Biochemist: The target is a DUF3293 domain-containing protein from a Chromatiaceae bacterium: MGQVFYLSPSAFSRVEGLMKTYEGIKQLFESGKLAPELIEAYQATHYRVDDPAGSFVLRIGVYSPDLASCHARYDVEHSVYITAWNPFSRQCSSAENAEAENKLNQTVEAMGLVWIPGFGTNPDGEWPGEASLLVLGLDGDGGQRLAHQFSQNAVVGIGLDAIPKLLVCVE

The starting design is a 74-residue minibinder: MEELEKMYEKLKKLAKDGKLTMEHLDEFAKELEKFLAENPNAEGVEQVAKALKKLIKELKKIIKEEEKEEEEEE

Co-folded model of the target and the binder:
């Protein structure tokens, strides 16, 4: 019975966003720019955002109505989820991670941007997680530049489709 | 990898033409599971296949939401 259906404009945009996200992930595996297991770790990560209006979790390739609402509350169209912990995915001490996190916070504030605290975890549990920021009003290009400054292999960028995407920052 | 690309191109065409149905997505999911069962040692390809499986899952959510809106009582 559902042979032909009419997508609402927002649903069609979500379909396009999902397909572009898949194409990006496929290209990433084929390019060899990141180790496959690192790409899988990013895809498996739960990116928690601790907004005062309510906490929610982002996943790469998954539409987030909570994030869309968050963008509307802060009157922004773009955001980037980023950590300063463990540059180049190397395990760092608590003191090194705290210093890097402070520098990231200061940098984002100096840019005049609002941020919301977050925490990236893997629910299957061997990775202890990383304190993170959702930086509001920062587009993918800005997110990649910021991540480069903090030696991160990738960031998570989100635009109008509210579908988190992995953005590569190496080289 | 050519088989995964062919599946995706069929999926993409159906989506662009406005003809994508739950039945199509179920068929793609079955084809993908058969591919994975027949190619158990295809590292790299397995990862792309898992990403395609996730895409199919997310597309099903959209279609279910749109179908529910069409079935809303009057």

How does it sit?

Structural biologist: All structures and binding outcomes here are computed predictions, not measurements. The binder's third helix lays Val48, Ala51, Leu52, Leu55, Leu59 and Ile62 along a largely hydrophobic stripe that includes target Val15, Leu18, Met19, Tyr22 and Phe29. From its first helix, Tyr8 joins this packing, while Glu5 and Lys12 form salt bridges with target Lys26 and Glu23, respectively.

Biochemist: What does Leu20 to Glu do, in a binder loop?

Structural biologist: It ranks far lower. Leu20 only grazes target Phe5, and the variant cannot be placed reliably on the target. A charge here may disturb the binder's own packing.

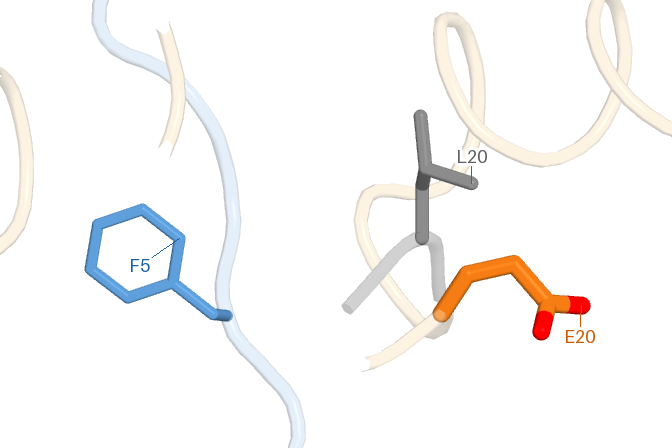
Leu20 to Glu near target Phe5, with the old side chain gray, the new one orange and target residues blue. Only one of the repeated predictions is pictured each time, with dashes for its possible hydrogen bonds; the text counts only contacts that most of the models share.

Biochemist: And Gln47 to Val, in the third helix?

Structural biologist: That ranks higher and becomes the parent sequence. Glutamine touches target Phe29 and hydrogen-bonds to Glu40; valine rests against target Pro36 and Ile39, with a backbone hydrogen bond to Gln43. Binder Lys50, Ala51 and Lys54 also gain contacts, although Tyr8 loses a hydrogen bond. A compact nonpolar side chain probably helps the helix settle against this patch.

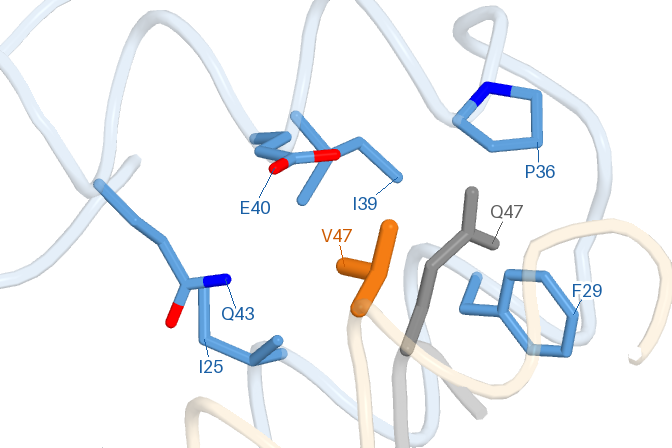
Gln47 to Val, with target Phe29, Pro36, Ile39, Glu40 and Gln43.

Biochemist: Leu36 to Ala, in the second helix?

Structural biologist: This variant ranks much lower. Neither residue has a lasting target contact, so the interface offers no explanation. Leucine may support the binder's fold.

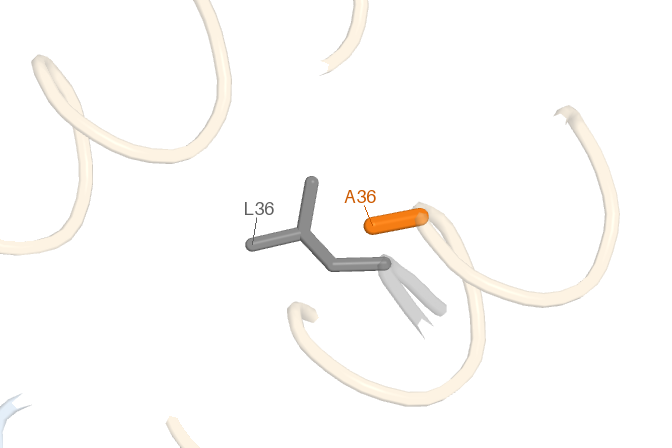
Leu36 to Ala, with the old binder overlaid on the new pose and no target residue close enough to draw.

Biochemist: Met1 to Ile, at the binder's amino terminus?

Structural biologist: It ranks far below the parent sequence. Methionine reaches target Lys26, Phe29 and Glu30, whereas isoleucine keeps only Phe29, perhaps because it is shorter and branched.

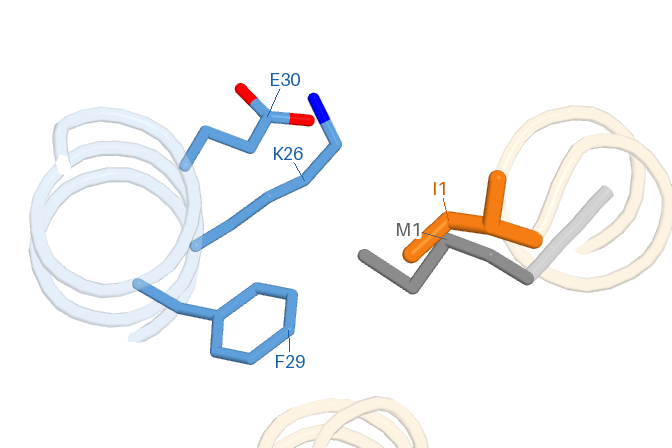
Met1 to Ile, with target Lys26, Phe29 and Glu30.

Biochemist: What about Tyr8 to Asp, in the first helix?

Structural biologist: The replacement ranks lower. Tyrosine lies against target Tyr22 and hydrogen-bonds to Glu23. Aspartate gains a hydrogen bond to target Tyr22 and a salt bridge to Lys26, but puts negative charge beside Glu23. That repulsion and the missing ring plausibly outweigh the gains.

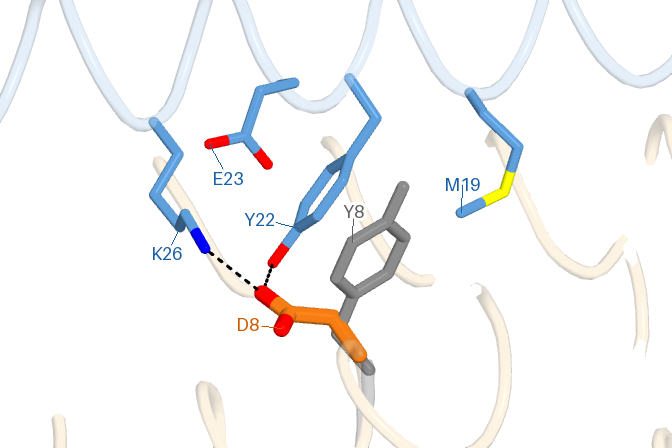
Tyr8 to Asp, with target Met19, Tyr22, Glu23 and Lys26.

Biochemist: Ala15 to Met, further along that helix?

Structural biologist: The rank is about the same. Alanine touches target Met19, and methionine also reaches Val15, without evident benefit. Ties leave the parent sequence unchanged.

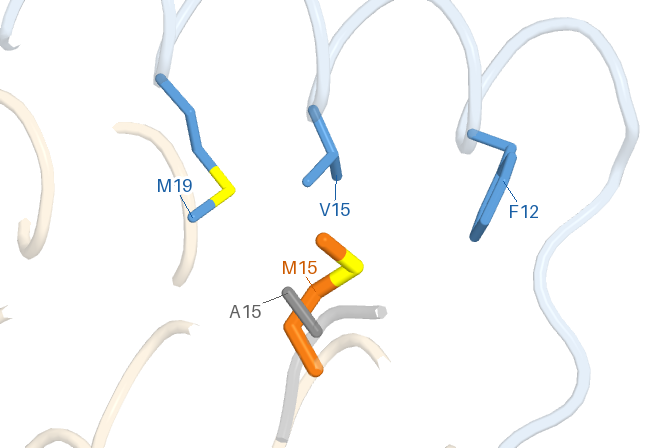
Ala15 to Met, with target Phe12, Val15 and Met19.

Biochemist: Glu58 to Met, in the third helix?

Structural biologist: That ranks far lower. Glutamate contacts target Leu18 and Val62; methionine retains only Leu18. Binder Lys54 also loses its hold on target Gln43 and Gly61, suggesting that glutamate helps seat the helix against the target loop around Val62.

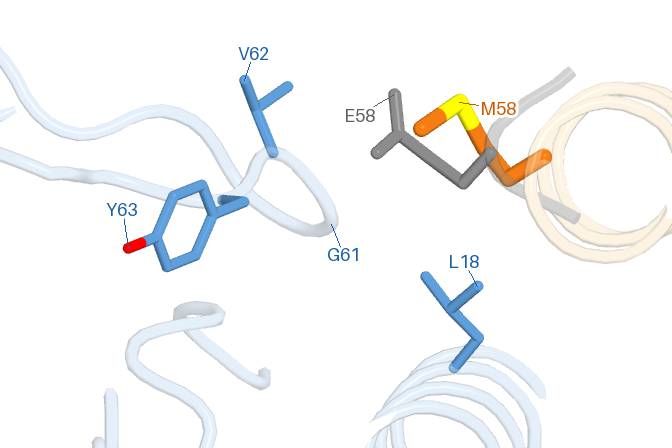
Glu58 to Met, with target Leu18, Gly61, Val62 and Tyr63.

Biochemist: Ala51 to Pro, in the same helix?

Structural biologist: Proline ranks lower. Both residues touch target Tyr22 and Ile25, but binder Val47 leaves target Pro36 and Ile39, and binder Lys50 loses its salt bridge to target Glu40. Lacking a backbone amide hydrogen, proline may distort the helix.

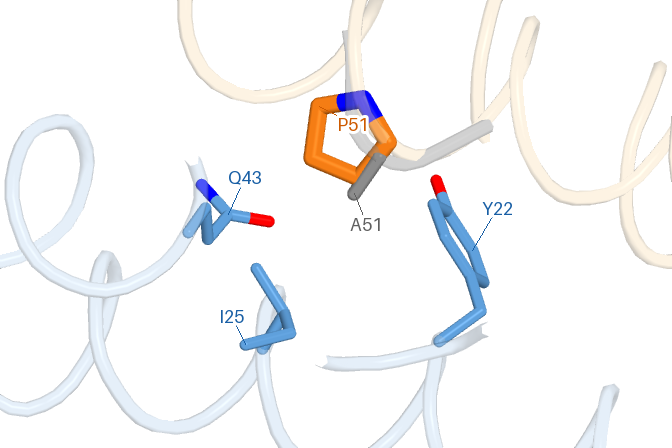
Ala51 to Pro, with target Tyr22, Ile25 and Gln43.

Biochemist: Glu70 to Ala, near that helix's end?

Structural biologist: It ranks about level. Alanine gives up glutamate's contact with target Phe5, which therefore seems dispensable.

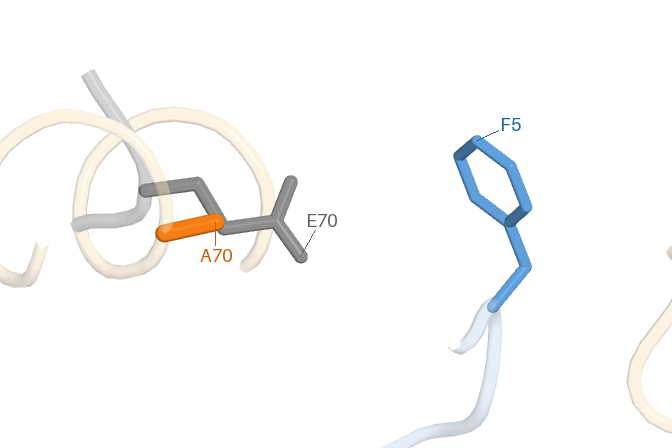
Glu70 to Ala, with target Phe5.

Biochemist: How about Leu59 to Val with Glu65 to Tyr, both in the third helix?

Structural biologist: Together they leave the rank essentially unchanged. Valine preserves leucine's contact with target Val15. Tyrosine loses the salt bridge to target Arg14 and finds no stable partner, so that bridge appears inessential here.

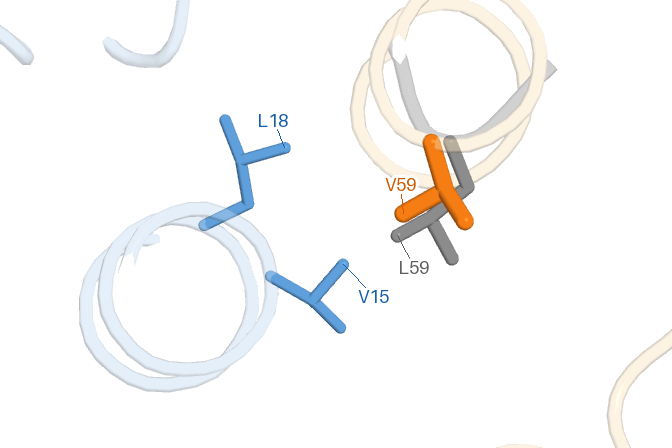
Leu59 to Val, with target Val15 and Leu18.

Biochemist: And Glu46 to Lys with Lys54 to Asn, earlier in that helix?

Structural biologist: The pair ranks higher, and both join Val47 in the parent sequence. Glu46 sits near the similarly charged target Glu40, which Lys46 merely brushes. Lys54 lies near positive target Arg59 and hydrogen-bonds to the target backbone at Gln43 and Ile60; neutral Asn54 bonds to it at Gly61 instead. Binder Val47 adds target Phe29 and Glu40, while binder Lys50 trades its salt bridge for contact with target Gln43. Reduced repulsion is a plausible reason, but neither replacement can be credited alone.

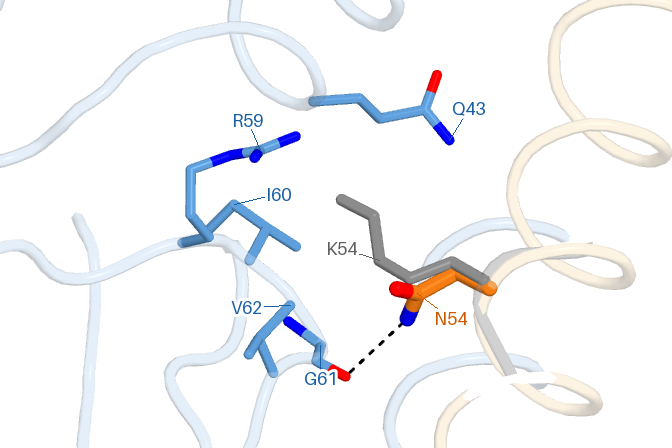
Lys54 to Asn, with target Gln43, Arg59, Ile60, Gly61 and Val62.

Biochemist: Gly44 to Trp with Glu70 to Asp, at opposite ends of the helix?

Structural biologist: This ranks alongside the new parent sequence and is not kept. Tryptophan leans on target Phe29, which glycine hardly reaches, while the shorter aspartate largely withdraws from target Phe5. The effects could be small or could cancel.

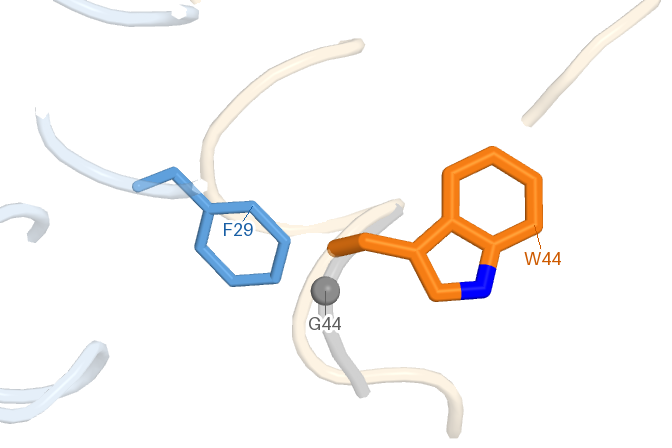
Gly44 to Trp, with target Phe29.

Biochemist: Glu67 to Ile, late in the third helix?

Structural biologist: The rank hardly moves. Glutamate touches target Phe5 and isoleucine makes no lasting contact, again suggesting that this edge contributes little.

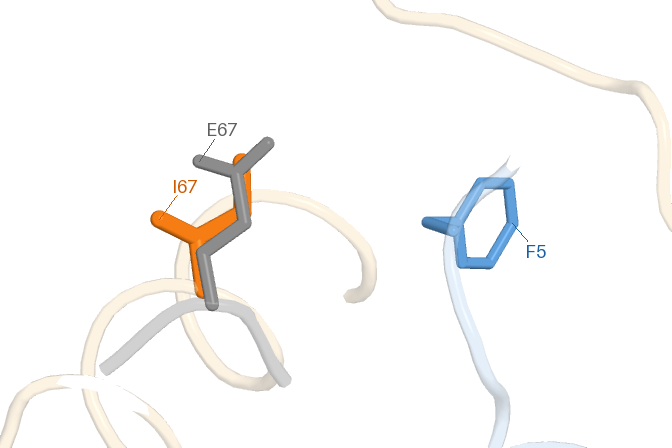
Glu67 to Ile, with target Phe5.

Biochemist: What happens with Met1 to Ser plus Glu58 to Gly?

Structural biologist: The variant ranks lower. Met1 only skims target Phe29 in this parent sequence, and serine loses even that. Glu58 now hydrogen-bonds to the backbone of target Tyr63, besides touching Leu18 and Val62; glycine keeps only a faint contact with Leu18. Binder Asn54 also loses its bond to target Gly61. Loosening at that loop may be responsible, though the replacements are not separated.

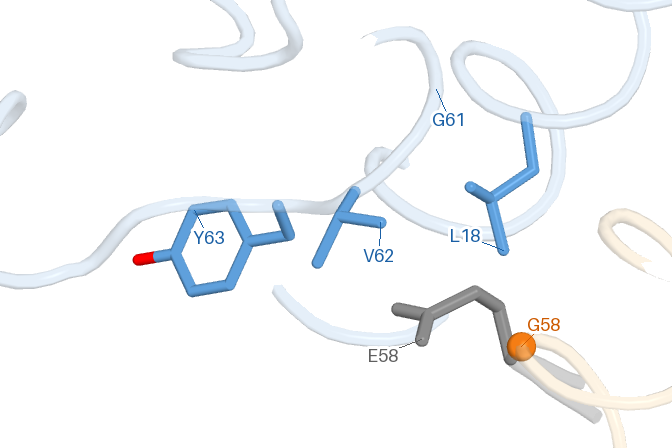
Glu58 to Gly, with target Leu18, Gly61, Val62 and Tyr63.

Biochemist: Met7 to Ile, in the first helix?

Structural biologist: It ranks much the same, consistent with neither side chain steadily engaging the target.

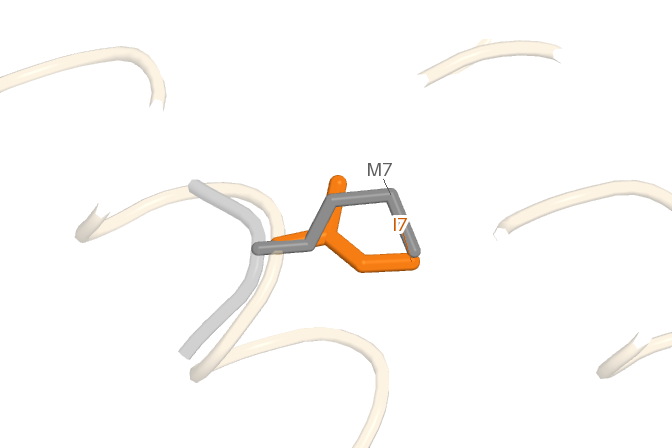
Met7 to Ile, with no target residue near enough to draw.

Biochemist: And Glu67 to Met?

Structural biologist: That roughly ties with the parent sequence. Methionine meets target Phe5 as glutamate does, so a more hydrophobic partner for the ring brings no predicted advantage.

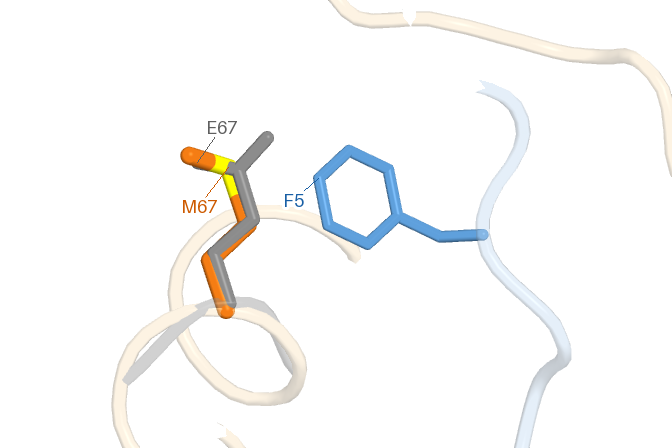
Glu67 to Met, with target Phe5.

Biochemist: Ile62 to Tyr together with Glu65 to Tyr, in the third helix?

Structural biologist: This combination ranks lower. Ile62 fits among target Ala11, Arg14 and Val15, whereas Tyr62 lies against target Arg14 and Leu18. Tyr65 again loses the salt bridge, and binder Val47 and Lys50 shed contacts further away. Since Tyr65 is tolerated in the earlier pair, the bulky ring at 62 is the likelier cause, though no variant isolates it.

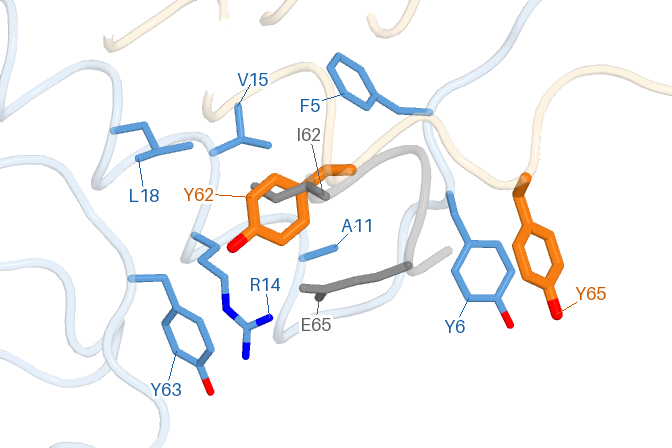
Ile62 to Tyr and Glu65 to Tyr, with target residues including Ala11, Arg14, Val15 and Leu18.

Biochemist: Tyr8 to Arg with Glu58 to Ile?

Structural biologist: It ranks far lower. No dependable arrangement of the complex emerges, so the new contacts are unknown. The replacements remove both the ring lying against target Met19, Tyr22 and Glu23 and the carboxylate bonded to target Tyr63. Either loss could matter.

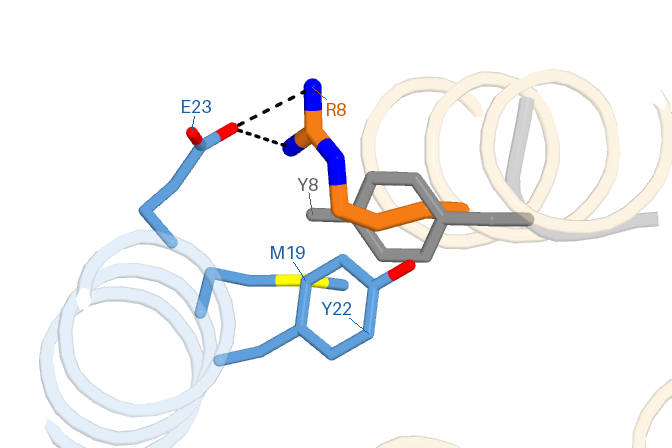
Tyr8 to Arg, with target Met19, Tyr22 and Glu23.

Biochemist: Which design ranks highest overall?

Structural biologist: The one carrying Glu46 to Lys, Gln47 to Val and Lys54 to Asn, which ranks far above the start and has a confidently predicted interface: MEELEKMYEKLKKLAKDGKLTMEHLDEFAKELEKFLAENPNAEGVKVVAKALKNLIKELKKIIKEEEKEEEEEE

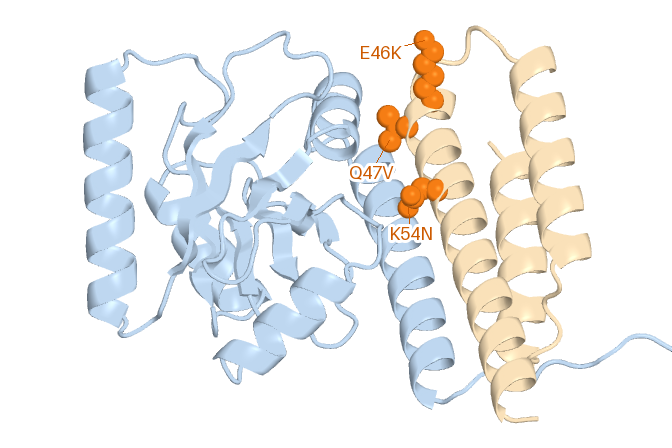
The final complex, with the target pale blue, the binder pale orange and side chains that differ from the start as orange spheres.

Biochemist: So what does this target want from a binder?

Structural biologist: The predictions favor an unbroken helix with a nonpolar face along the target stripe from Ala11 to Phe29. Binder Val48, Leu52 and Leu55 sit centrally, though no variant tests them. Around them, the favored residues are a compact hydrophobe at 47, alanine at 51 and probably an aliphatic side chain at 62. Binder Tyr8 supplies a ring and a hydrogen bond beside target Tyr22 and Glu23, while binder Asn54 and Glu58 bond to the backbone of the target loop. Lys46 and Asn54 are favored as a pair, possibly because they remove like charges near target Glu40 and Arg59.

The predictions disfavor proline at binder position 51, aspartate at 8, isoleucine at 1 and giving up glutamate at 58. They also favor keeping binder Leu20 and Leu36, despite their minimal target contact. Positions 7, 15, 67 and 70 tolerate the replacements tried but offer no clear predicted gain.